Designing a minibinder against 3-hydroxyacyl-[acyl-carrier-protein] dehydratase

The target is a 3-hydroxyacyl-[acyl-carrier-protein] dehydratase from Actinomycetes, or possibly one domain of it. The binding site combines an exposed strand edge, a neighboring helix and the surrounding loops.

Target sequence: MSAVPAAIRAEVSVRPDDPVFAGHYPGFPILPGLFLLEYVHTTTGIEALPTAVDRVKFVRPVYPGDQVVLDIGFSRDGDEVRCDATASVDADVVAEFRLRYPEGAK

Starting binder, 67 residues: MKILYPKYLYKLLFGGDFIPESKPLPVPEGEEFSIRRVPSPENDPNSAMLEVRFSDGRVHYYLARKR

Structure prediction before any mutation:
Amino acid sequence: MSAVPAAIRAEVSVRPDDPVFAGHYPGFPILPGLFLLEYVHTTTGIEALPTAVDRVKFVRPVYPGDQVVLDIGFSRDGDEVRCDATASVDADVVAEFRLRYPEGAK
Amino acid sequence: MKILYPKYLYKLLFGGDFIPESKPLPVPEGEEFSIRRVPSPENDPNSAMLEVRFSDGRVHYYLARKR
């Protein structure tokens, strides 16, 4: 069995000019959170697709210009690899994620 | 806001470019949910379905068609 990947800490700037902000759904704060989920997956460096997203929680909105710190940890869940990620802005948790990857994912 | 974020969920979970047929997922702050692939109707290889399950027991199914 492969060892789980090492924990990762990364920073992501939420660019004010990101095309994601061209949307017209005021009051839908989950849109920045869903982009954070993609950033989490990209940051893991795992080429395999997740088999599921077992947990998503949006604690508060992320705004254009925020600096988001991603703290990503890995553990084994049966035959699969579990990825737990916390997103923070100014040390305040803004989102929490859990992704599940297939056995041997790299 | 457009249907943009369902596109990212389909890319993440199905690895493809899909055209969502559903509105974006409105989720209040503090709500916890999970997302998983589920079989599409009739096992159609040109469609993809996601199940979104909330901690209070609500379940939503979202369908998209392969581009």
């Amino acid at each position: 069995m492969s060892a789980v990947p090492a924990a990762i800490r990364a920073e992501v700037s939420v660019r004010p000019d990101d095309p994601v902000f061209a949307g017209h759904y005021p009051g839908f704060p989950i849109l920045p959170g869903l982009f954070l989920l993609e950033y989490v997956h990209t940051t893991t460096g795992i080429e395999a697709l997740p088999t599921a997203v077992d947990r998503v929680k949006f604690v508060r909105p992320v705004y254009p210009g925020d600096q988001v710190v991603l703290d990503i940890g890995f553990s084994r869940d049966g035959d699969e690899v579990r990825c737990d990620a916390t997103a923070s802005v100014d040390a305040d948790v803004v989102a929490e994620f859990r992704l599940r990857y297939p056995e041997g994912a790299k | 806001m457009k249907i943009l974020y369902p596109k990212y969920l389909y890319k993440l979970l199905f690895g493809g470019d899909f055209i969502p047929e559903s509105k974006p997922l409105p989720v209040p702050e503090g709500e916890e949910f999970s997302i998983r692939r589920v079989p599409s109707p009739e096992n159609d290889p040109n469609s993809a379905m996601l199940e979104v399950r909330f901690s209070d027991g609500r379940v939503h199914y979202y369908l998209a068609r392969k581009r």

Initially, binder F33 and I35 form backbone hydrogen bonds with target V56 and V53, while binder Y8, L9 and L12 lie against the target helix. All structures and binding outcomes here are computed, not measured. Each design applies swaps to the working design, the best binder so far, and is compared with it. Residues belong to the binder unless marked as the target's.

Is the E31R variant predicted to be the better binder?

Prediction: No, comparable. Either side chain at this loop position only grazes the target near V56 and K57, which may explain why reversing the charge matters little. The swap is not kept.

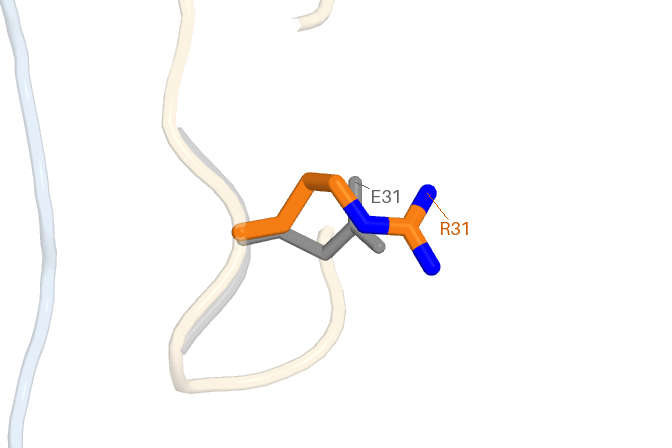
E31R is shown with the old side chain gray and the new one orange; target residues, blue in other close-ups, are too distant to draw. Throughout, dashed lines are the polar contacts of just the one model drawn; the text follows the consensus of the predictions, so the two can differ.

Is it true that K2N/K11R would leave binding unaffected?

Prediction: No, modelled binding rises sharply. In the first strand, K2 has no stable partner, whereas N2 hydrogen-bonds to the backbone of target G33 and rests against target F58. In the helix, K11 only brushes target E38, while R11 forms a salt bridge with it. The compact amide and the longer-reaching arginine could both help. Both enter the working design.

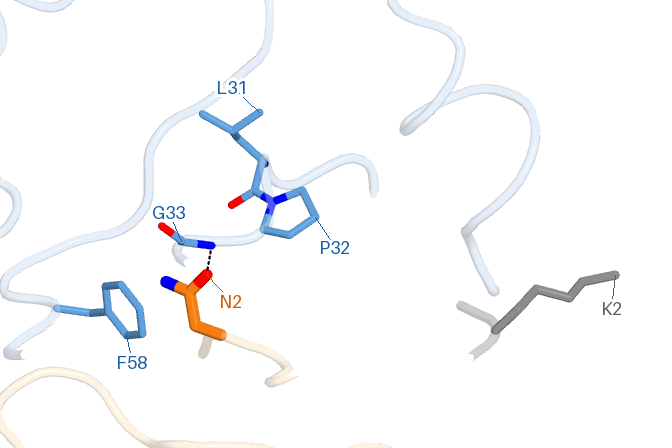
K2N is shown near target L31, P32, G33 and F58, with the old binder overlaid on the new pose.

Imagine the working design with N2W/I3W. How would its affinity compare?

Prediction: Lower expected affinity. W2 touches target G33, F58, R60 and P61, and W3 reaches target Y25, where I3 has no lasting contact. However, the hydrogen bond to target G33 disappears, and E29 leaves target V59. Added aromatic surface apparently fails to compensate.

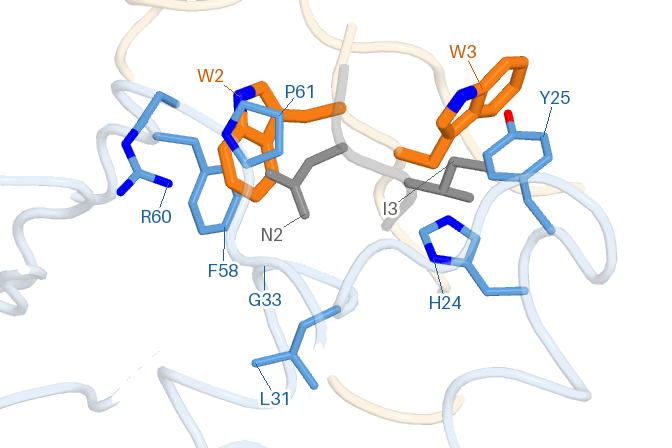
N2W/I3W is shown with target residues including Y25, G33, F58, R60 and P61.

Does binding get worse or better with L4M/R11N/E32W/F33I?

Prediction: Much worse, most likely. R11N and E32W remove salt bridges to target E38 and R55, respectively. I33 preserves the backbone bond to target V56 but loses the phenyl ring's contact with target F58. M4 keeps leucine's partners. Any of the losses could contribute.

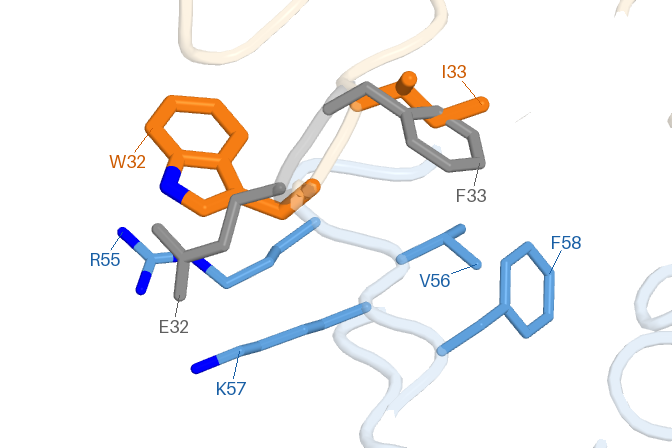
F33I and E32W are shown with target R55, V56, K57 and F58.

What's the binding outcome of N2S/L12F/F14I/F33Q?

Prediction: A large computed reduction. The swaps alter N2's hydrogen-bonding side chain, L12's fit against target L37, H41 and P50, and F33's ring beside target V56 and F58. The variant cannot be placed reliably, so its contacts offer no explanation.

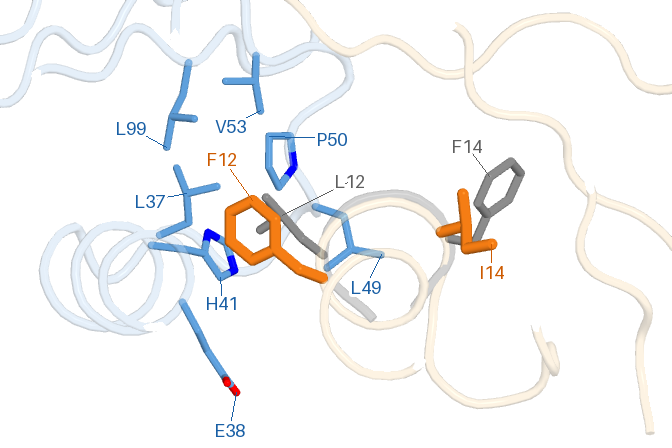
L12F and F14I are shown with target residues including L37, H41, L49 and P50.

Is F14L predicted to give the better binder?

Prediction: No, a worse one. Both helix residues merely skim target L49. Elsewhere, L13 gains contact with target A52, but R37 loses its hydrogen bonds to the backbone of target P50 and T51, suggesting an indirect cost.

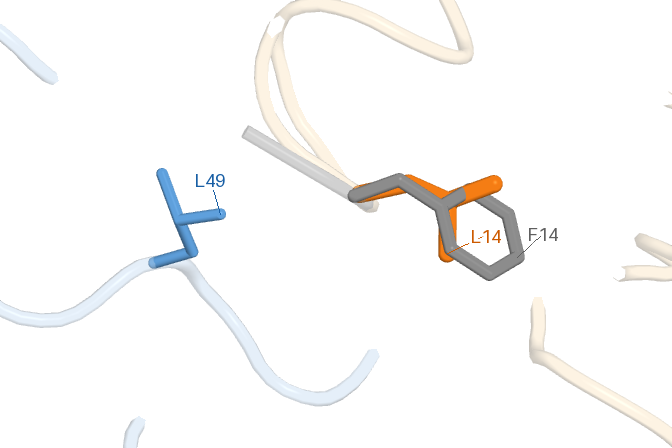
F14L is shown beside target L49.

Would Y5M/Y8N/L9F/F14Q leave binding unaffected?

Prediction: No, modelled binding drops steeply. M5 loses tyrosine's contact with target P32, and N8 trades target L34 and F35 for E38. F9 adds target L37 and Q14 stays peripheral, while N2 loses its partners. Removing aromatic cover from this nonpolar patch may be part of the cost.

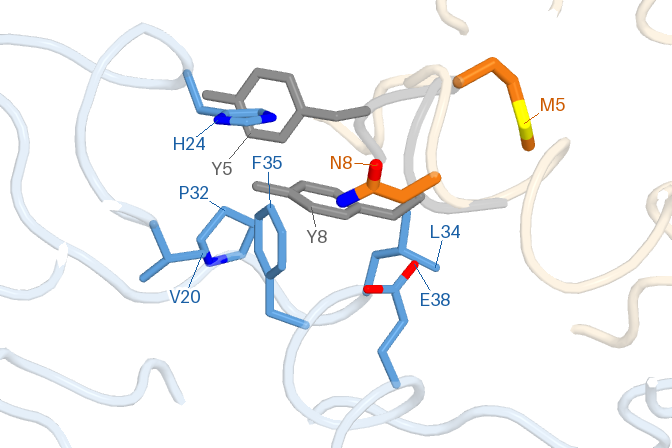
Y8N and Y5M are shown with target residues including P32, L34, F35 and E38.

Imagine changing the working design only by R37L. How would its affinity compare?

Prediction: Lower expected affinity. From the pairing strand, arginine hydrogen-bonds to the backbone of target P50 and T51. Leucine's side chain cannot donate such bonds and finds no replacement contact, which probably explains the decline.

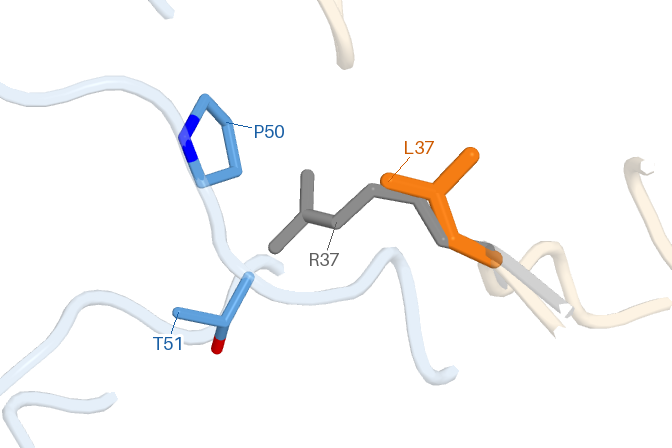
R37L is shown with target P50 and T51.

Does binding get worse or better with P28E?

Prediction: Better, most likely. Neither loop residue holds a target contact, but I3 now meets target Y25 and V27 meets target F58. Removing proline's backbone constraint may let the binder settle closer. P28E joins the working design.

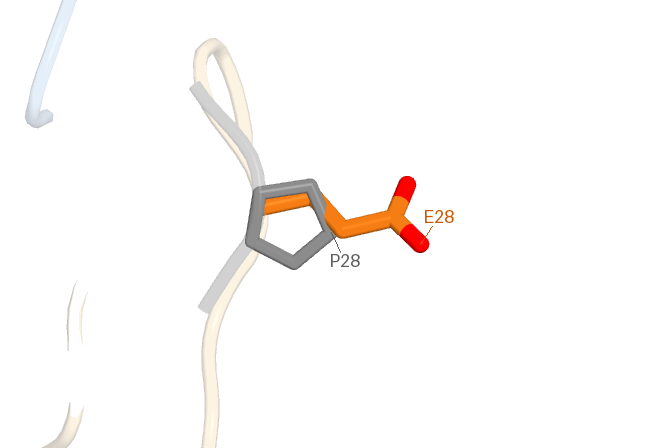
P28E is shown with no target residue near enough to draw.

What's the binding outcome of N2V/G15L/G30Y/S34L?

Prediction: A large computed reduction. Valine cannot make N2's side-chain hydrogen bond, and tyrosine may strain the loop where G30 bonds to the backbone of target F58. S34L also puts a greasy group where serine meets acidic target D54. Without a dependable pose, these remain guesses.

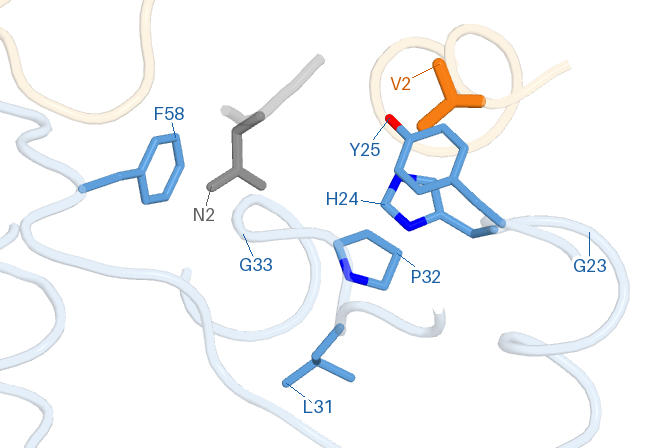
N2V is overlaid on the earlier pose, near target residues including P32, G33 and F58.

Is the E29L variant predicted to bind better?

Prediction: No, comparably. Leucine retains glutamate's contacts with target V59, R60 and P61 and adds target F58. The extra loop contact brings no clear benefit, so the working design stands.

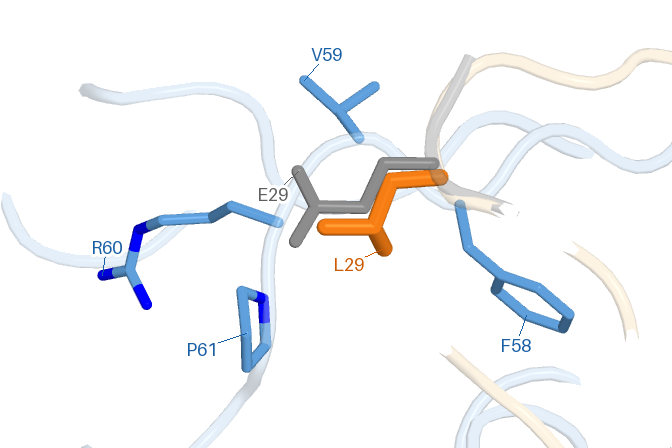
E29L is shown with target F58, V59, R60 and P61.

Is it true that Y8R/Y10F/E21L/E29L would leave binding unaffected?

Prediction: No, modelled binding rises. Y8 touches target L34 and E38; R8 keeps both, adds target F35 and takes over the salt bridge to target E38 from R11. Arginine's hydrocarbon stem and charged tip plausibly suit this mixed patch. L29 lies against target F58 and R60, while positions 10 and 21 remain off the interface. R8 is a likely contributor, though it is not tested alone. All four swaps carry forward.

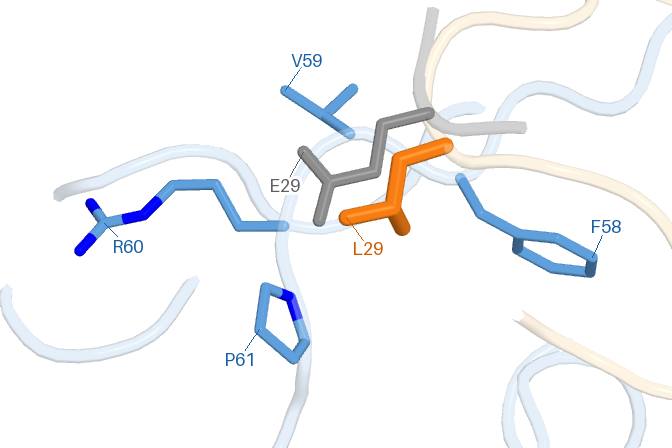
The E29L swap of this design is shown with target F58, V59, R60 and P61.

Imagine adding N2V/L12V/L29D/I35F. How would affinity compare?

Prediction: Much lower expected affinity. V2 lacks the hydrogen bond to target G33, the shorter V12 loses target H41 and P50, and D29 gives up leucine's packing. F35 keeps its backbone bond and adds target L37 and V56, but this apparently cannot offset the losses.

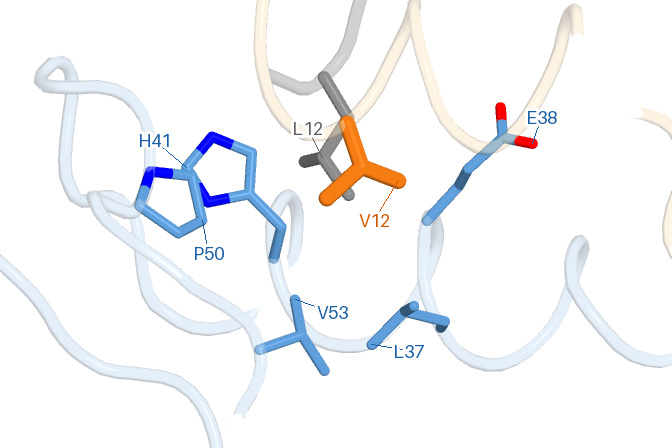
L12V is shown with target L37, E38, H41, P50 and V53.

Does binding get worse or better with R8W/V27W/G30Y/E32I?

Prediction: Much worse, most likely. The swaps remove the charges that pair with target E38 and R55 and introduce bulky rings where V27 and G30 meet target F58. No reliable bound arrangement emerges, leaving the cause uncertain.

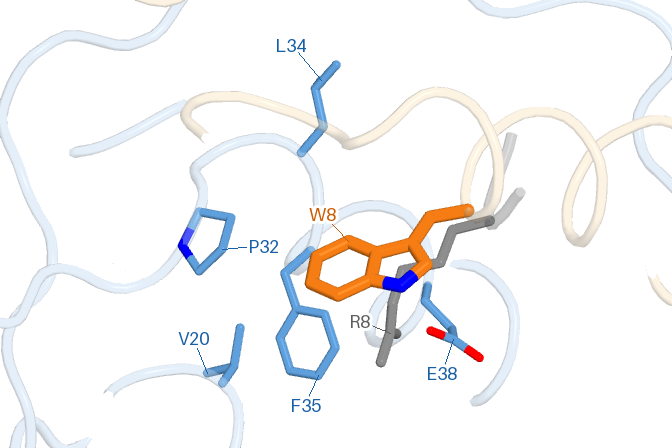
R8W is shown with target V20, P32, L34, F35 and E38.

What's the binding outcome of M1Y/L4I/Y5M/G15D?

Prediction: A computed reduction. Y1 exchanges M1's backbone hydrogen bond to target Y25 for packing against target F28, I30 and P61. I4 and V27 lose target F58, M5 loses target H24, and D15 remains marginal. Reduced cover over target F58 may contribute.

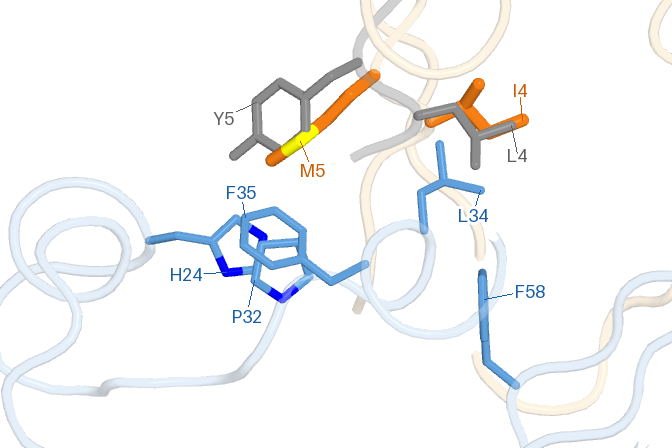
Y5M and L4I are shown with target H24, P32, L34, F35 and F58.

Is F33W predicted to give the better binder?

Prediction: No, a worse one. Tryptophan preserves the contacts with target V56 and F58 and reaches target L34. L4 and Y5 also gain that partner, while R8 loses it. The larger ring may disturb the fit, but the contacts do not clearly explain the decline.

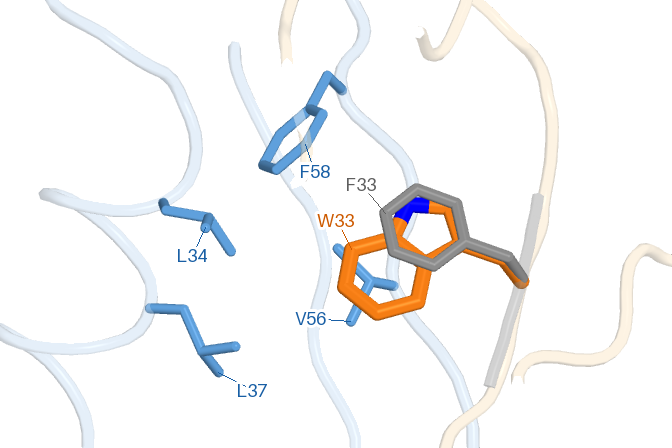
F33W is shown with target L34, L37, V56 and F58.

The best design overall carries K2N/Y8R/Y10F/K11R/E21L/P28E/E29L. It has a confidently modelled interface and is predicted to bind far better than the start.

Final sequence: MNILYPKRLFRLLFGGDFIPLSKPLPVELGEEFSIRRVPSPENDPNSAMLEVRFSDGRVHYYLARKR

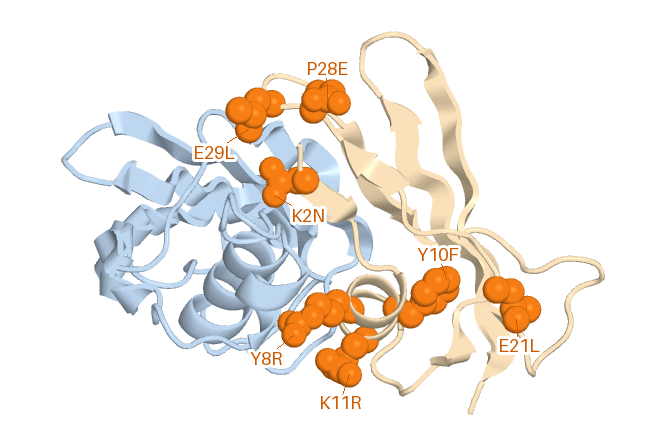
The final complex shows the target in pale blue and the binder in pale orange, with changed side chains as orange spheres.

The predictions favor a binder that pairs with the target's strand edge through the backbones of G30, F33 and I35. Around that pairing, they favor well-placed polar groups: asparagine at 2 and arginine at 37 for the target backbone, glutamate at 32 for target R55, and arginine at 8 or 11 for target E38. Favored nonpolar contacts include L9 and L12 against the target helix, Y5 over target P32, and L4, V27 and F33 around target F58. Many of these preferences rest on combined swaps and remain tentative.

Single swaps argue for glutamate over proline at 28, and against leucine at 14 or 37 and tryptophan at 33. Combined swaps also caution against replacing N2, resizing L12 or enlarging G30. Overall, the predictions favor preserving hydrogen bonds, charge pairs and fit over adding bulk.